# Substitutions in a minibinder against 6-carboxy-5,6,7,8-tetrahydropterin synthase

The target is 6-carboxy-5,6,7,8-tetrahydropterin synthase.

Target sequence: MPTESWSIQIDKEYLKFSAAHFLIFPDGSAERLHGHNYRVYVDLEGRLDPHGLVIDFKEVKPVVRELVDELDEHWLLPRDHPELRIDRRDDGVVEVRYRERYYAAPEEDVIVLPINNTSAENFATWIGREVHRRLAERFPDLEIRDLKVAVEETQGQRGVYRLRA

Starting minibinder: RRRRRDTRFRTMRFRAEDGSEWEFLFMENDEDGVVRVLAFRSDADAPAFLAAREEARAAFEELRRRR

All structures and binding effects described here are inferred by computation rather than observed in experiments.

## M27R/P47A

Predicted binding to the target after M27R/P47A is greatly reduced, and the starting design remains the running best. M27, on the binder's second strand, rests against target A20, E73 and H74, whereas P47, in its helix, only grazes target R89. The variant cannot be placed reliably. Putting a charge into the packed methionine site is the likelier cause, although neither substitution is tested alone.

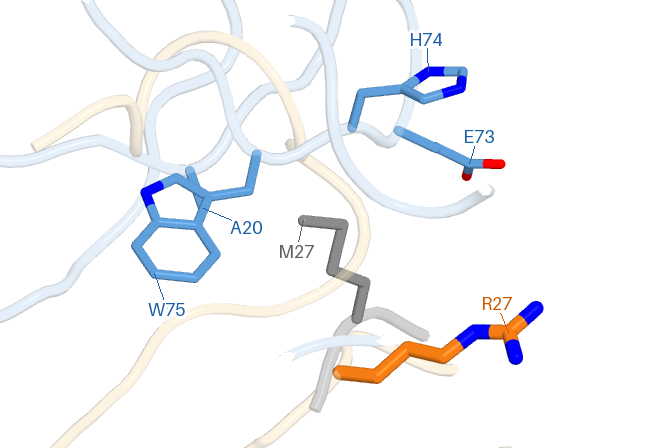
M27R laid onto the earlier pose, with the old side chain gray, the new one orange and target A20, E73, H74 and W75 blue. Throughout, dashed lines are the polar contacts of just the one model drawn; the description keeps to bonds found in a majority of the models.

## T7L/L38D

The T7L/L38D variant is expected to bind much as the running best does, and is not retained. In the binder's N-terminal loop, L7 forfeits threonine's hydrogen bonds to target S18 and E73 but keeps the S18 packing and backbone bond to N37. On the third strand, D38 still meets target W75, trades L33 for A105 and approaches the like-charged D109. The contacts do not explain why these apparent costs are tolerated.

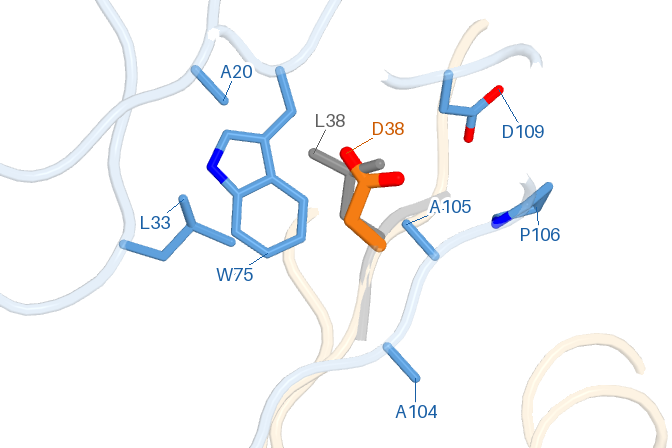
L38D among target L33, W75, A105 and D109.

## R3E/R5P/R36E

With R3E/R5P/R36E, modelled affinity is sharply diminished versus the running best. Binder R3, in the loop, and R36, on the third strand, form salt bridges with target D72 and D109 respectively, while R5 only brushes target K16. No dependable pose emerges. Reversing two charges opposite acidic residues plausibly turns attraction into repulsion, and proline may also constrain the loop.

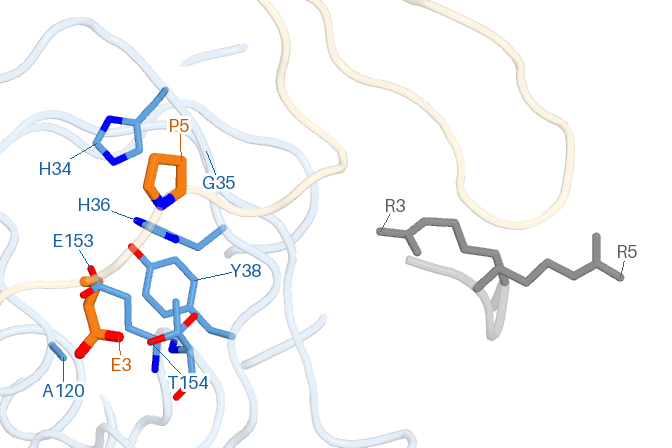
R3E and R5P laid onto the earlier pose, with target H34, G35, H36 and E153.

## F9L/F40S

The binding prediction for F9L/F40S is a loss. F9, on the binder's first strand, covers target S18, A19, G35 and H36, and F40, on the third, lies against target L33 and Y103. The new contacts are uncertain. Both substitutions remove an aromatic ring, so reduced packing is a reasonable inference, but the loss cannot be apportioned.

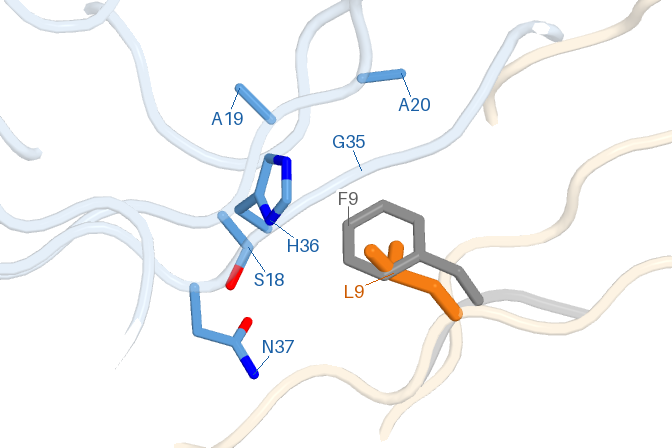
F9L beside target S18, A19, G35 and H36.

## F40Q/R53N

Computed binding after F40Q/R53N is reduced. Glutamine replaces the binder ring facing target L33 and Y103, and asparagine replaces a helix arginine that touches target P106 and pairs with D109. The variant has no trustworthy pose. A short, neutral asparagine cannot maintain that salt bridge, which may matter, but its effect is not separated from that of F40Q.

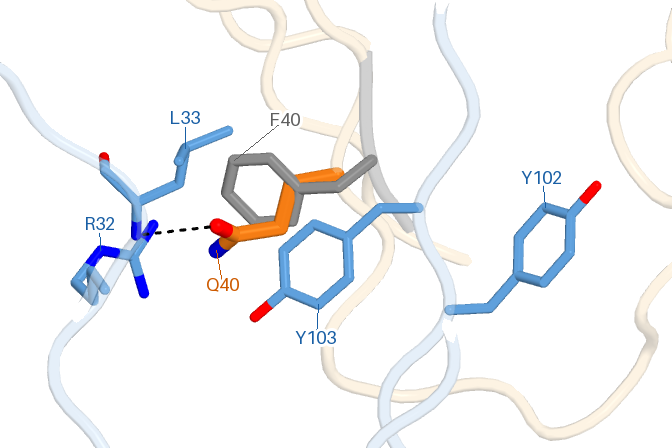
F40Q near target R32, L33, Y102 and Y103.

## R4E/F9H

The R4E/F9H variant is predicted to bind far less avidly than the running best. Binder loop residue R4 has a backbone hydrogen bond with target K16 and lies near R65, so glutamate might seem to relieve a repulsion. However, the target also carries acidic residues nearby, and histidine makes the binder's ring at position 9 smaller and more polar. Without a reliable pose, either could be responsible.

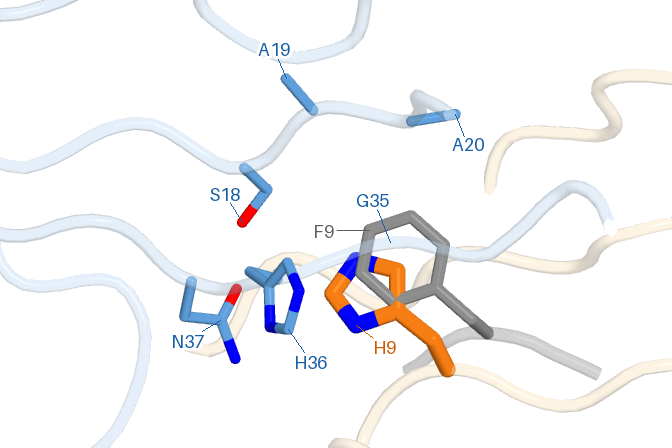
F9H with target S18, A19, G35 and H36.

## F9N/F49V

For F9N/F49V, predicted affinity falls far below that of the running best. F49 seats the binder's helix on target V93, A104, A105 and P106, a patch separate from the one beneath binder F9. Shrinking both aromatic residues probably loosens two anchors at once, consistent with the absence of a well-defined complex.

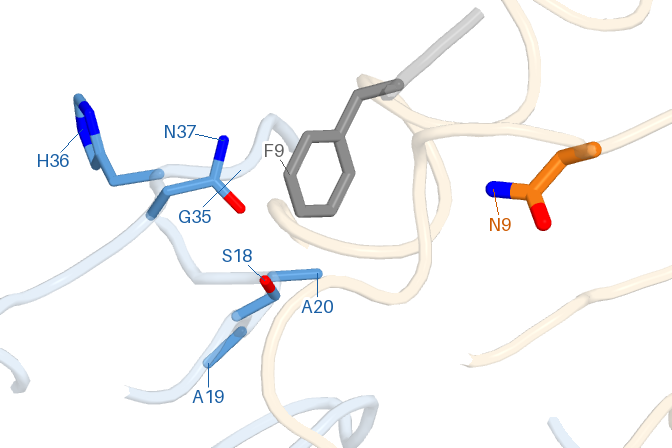
F9N laid onto the earlier pose, beside target S18, A19, G35 and H36.

## R13E/R41A

The computed binding call for R13E/R41A is a gain, and both substitutions enter the running best. Position 13, on the binder's first strand, has no lasting target contact before or after. Position 41, on the third, bonds backbone to backbone with target Y102 as either arginine or alanine. Binder T7 and N29 actually lose hydrogen bonds to target E73, so these contacts leave the gain unexplained; the lower positive charge is one possibility.

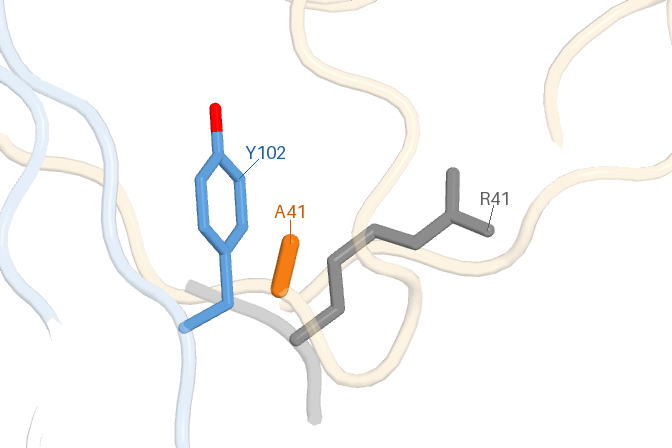
R41A opposite target Y102.

## L25Q

Modelled binding after L25Q is severely reduced. L25, on the binder's second strand, nestles against target L33 and H34, and with glutamine there the complex is no longer clearly defined. Because this substitution stands alone, the loss belongs to position 25. Glutamine is comparable in size but polar, suggesting that this site needs a well-fitted hydrocarbon surface.

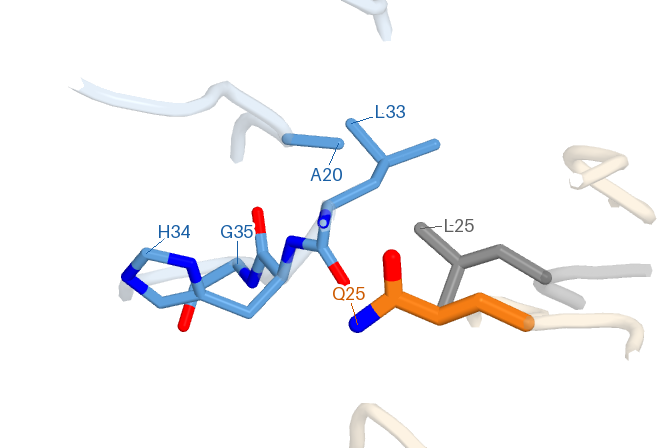
L25Q facing target L33 and H34.

## L25Y/R36D/L50Q

The L25Y/R36D/L50Q variant is expected to bind much more weakly than the running best. Tyrosine adds bulk opposite target L33 and H34, aspartate reverses the charge paired with target D109, and glutamine replaces a helix leucine resting on target V93. No credible pose results. Crowding, repulsion and lost hydrophobic contact are all plausible and cannot be distinguished here.

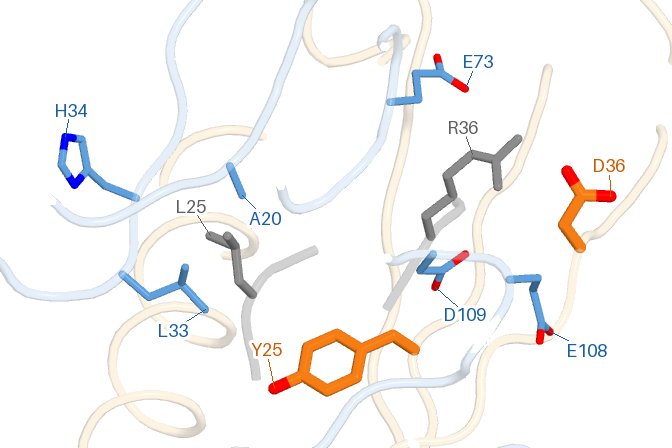
R36D and L25Y laid onto the earlier pose, with target L33, H34, E73 and D109.

## R4L/E23K/A41M

With R4L/E23K/A41M, computed affinity is greatly diminished. In the running best, binder R4 now lies along target Y14 and K16 and bridges to D69 and D72, while E23, on the binder's second strand, pairs with target R32. The variant's placement is uncertain, but neither leucine nor lysine could preserve those respective pairings. A41M seems less suspect, since its bond to target Y102 uses the backbone.

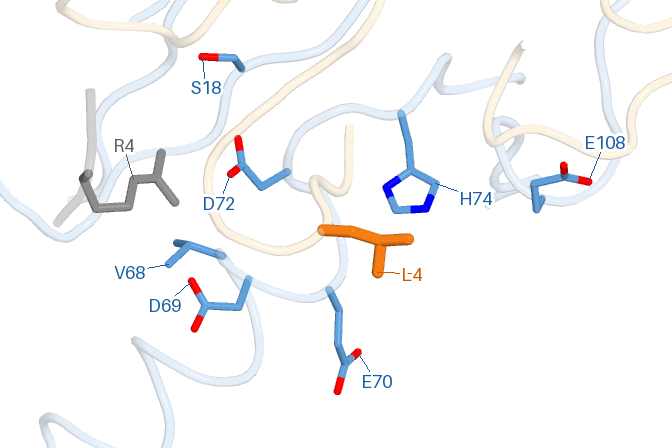
R4L laid onto the earlier pose, near target V68, D69 and D72.

## L25W

The binding prediction for L25W is a large loss. Tryptophan keeps binder position 25 hydrophobic, yet the packing against target L33 and H34 gives way to an unresolved pose. Taken with L25Q, this suggests that shape matters as well as hydrophobicity: the rigid indole is probably too large for the space that leucine fills.

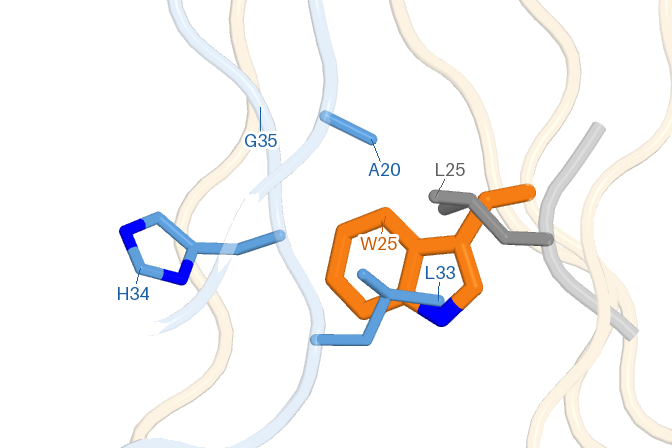
L25W beside target A20, L33, H34 and G35.

## F40Q/D43N

Predicted binding after F40Q/D43N is improved, and the pair is carried forward. Binder F40 here touches target R101 and Y103, and Q40 keeps Y103. In the following loop, N43 loses aspartate's marginal contact with target Y102, while binder T7 and N29 regain their hydrogen bonds to target E73. Neither substitution can be credited alone, but the ring at position 40 is evidently dispensable here. The earlier F40Q/R53N loss may therefore reflect R53N or the different background.

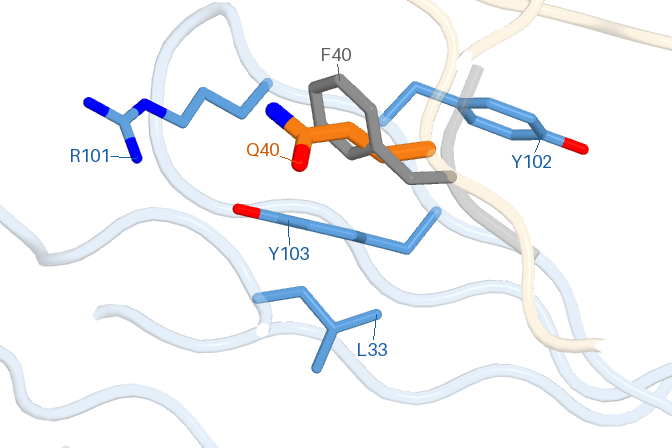
F40Q with target L33, R101, Y102 and Y103.

## R3L/R36F

The R3L/R36F variant is predicted to bind less avidly than the running best. Binder L3 touches target Y14 in place of arginine's salt bridges to D72 and E73. Binder F36 only skims the target, giving up the D109 salt bridge and the hydrogen bond to the E73 backbone. The binder shifts, and its A39 loses the backbone bond to target A104. These arginines may help hold the third strand in register.

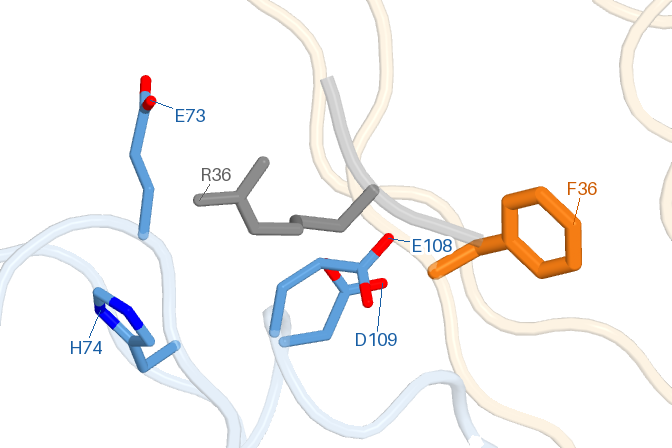
R36F near target E73, H74, E108 and D109.

## A39G

For A39G, modelled affinity is improved over the running best, and glycine is retained. This third-strand binder position keeps its main-chain hydrogen bond with target A104, and elsewhere binder D32 no longer sits near the like-charged target E73. Glycine's conformational freedom may let the strand settle more comfortably, although the local contact shows no difference.

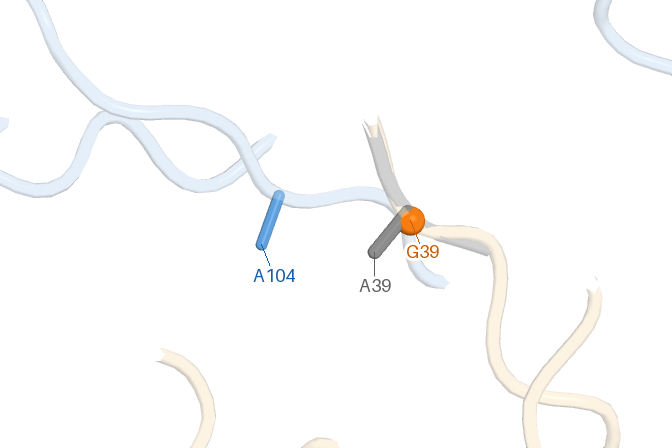
A39G opposite target A104.

## L38F/D45S

The computed binding call for L38F/D45S is essentially no change, so the running best stands. Binder F38 keeps target L33 and W75 and additionally reaches A20 and A105. In the loop before the helix, S45 sheds both a salt bridge with target R97 and an unfavorable proximity to E95. Binder R4 also loses its hold on target K16. Broader packing may be offsetting these lost contacts.

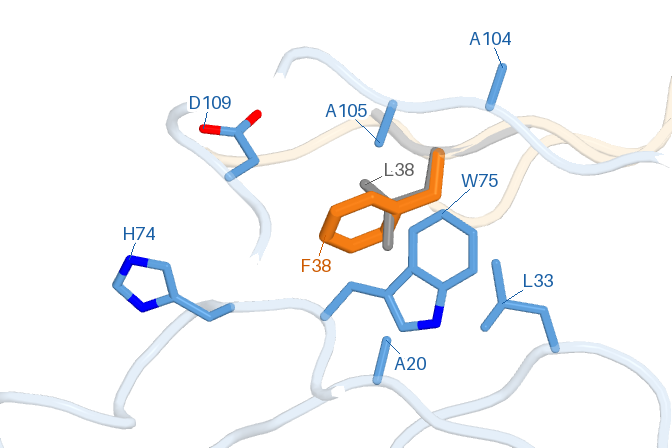
L38F among target A20, L33, W75 and A105.

## R36K/L38F/A44G

Predicted binding after R36K/L38F/A44G is improved, and all three substitutions join the running best. Binder K36 preserves arginine's bonds to target D109 and the E73 backbone, and F38 spreads across target A20, L33, W75, A105 and D109. In the binder's loop, G44 replaces a glancing contact with target Y102 by a backbone hydrogen bond to R97, while D45 exchanges its R97 salt bridge for a backbone bond to Y102. Fuller packing and an adjusted loop may both contribute.

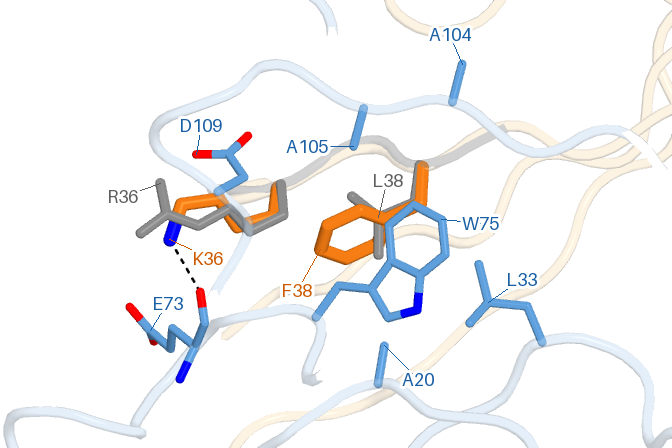
L38F and R36K with target A20, L33, E73, W75 and D109.

## R4K/L25T

The R4K/L25T variant is expected to bind less tightly than the running best. Binder K4 retains target K16 and D69 but loses Y14 and the D72 salt bridge. Binder T25 scarcely reaches target L33 and no longer meets H34. Given the other results at position 25, an underfilled site is a likely explanation, although this pair does not isolate it.

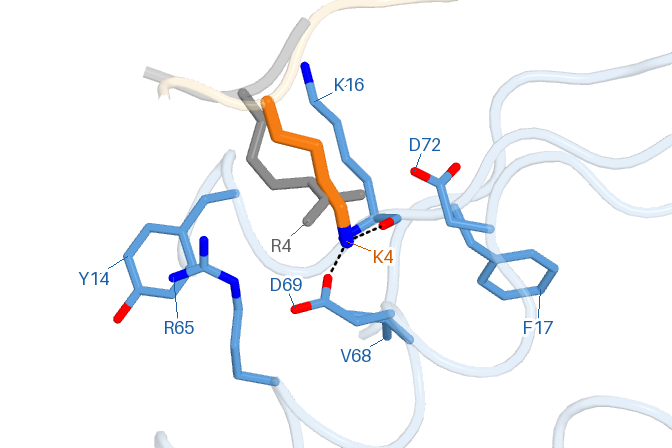
R4K beside target Y14, K16, D69 and D72.

## R4K/T7V

With R4K/T7V, predicted affinity stays about level with the running best, and the pair is not adopted. Binder K4 again holds target K16 and D69 without Y14 or D72. V7, similar in shape to threonine, loses the hydrogen bond to target S18 but keeps the packing and the backbone bond to N37. Binder K36 gains a salt bridge with target E73. Lysine's tolerance here points to L25T as the main cause of the preceding loss.

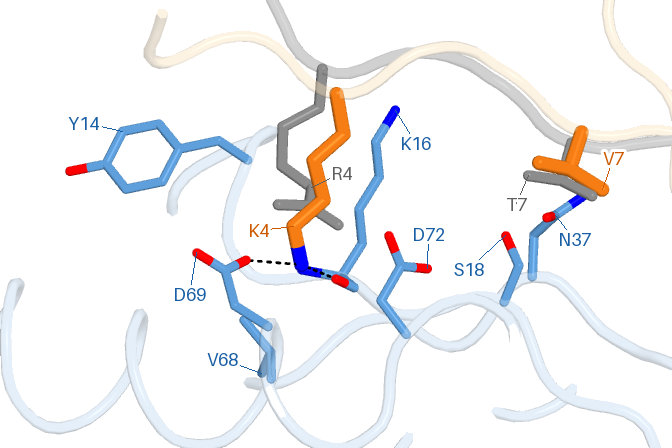
R4K and T7V with target K16, S18, N37 and D69.

## The final design and what the target favors

The best design overall carries R13E/R36K/L38F/A39G/F40Q/R41A/D43N/A44G. It is predicted to bind far better than the starting design, with a confidently modelled interface.

Final sequence: RRRRRDTRFRTMEFRAEDGSEWEFLFMENDEDGVVKVFGQASNGDAPAFLAAREEARAAFEELRRRR

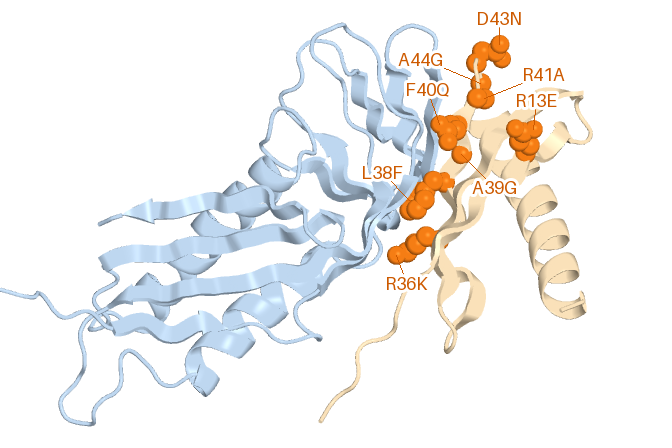
The final complex, with the target pale blue, the binder pale orange and side chains that differ from the start as orange spheres.

The predictions favor a binder whose third strand pairs with the backbone of target Y102 and A104, with small residues at binder positions 39 and 41 and closely fitted hydrophobic side chains alongside. Leucine at 25, facing target L33 and H34, is the clearest preference, as polar and bulky replacements each fare much worse alone. Phenylalanine is favored at 9, over target S18, A19, G35 and H36, and at 49, over target V93 and A104 to P106. Methionine suits position 27, and phenylalanine at 38 extends the packing around target W75, though these four preferences rest on combined substitutions.

Around this core, the predictions favor complementary charges: arginine or lysine at binder positions 4 and 36, facing target D69 and D109, and glutamate at 23, facing target R32. Keeping binder R3 and R53 also seems prudent. Position 7 tolerates nonpolar residues, 40 accepts glutamine, and glycine at 44 accompanies additional backbone bonds. The changes to avoid are reversing or removing those paired charges, shrinking the aromatic anchors at 9 and 49, and altering the size or polarity of L25.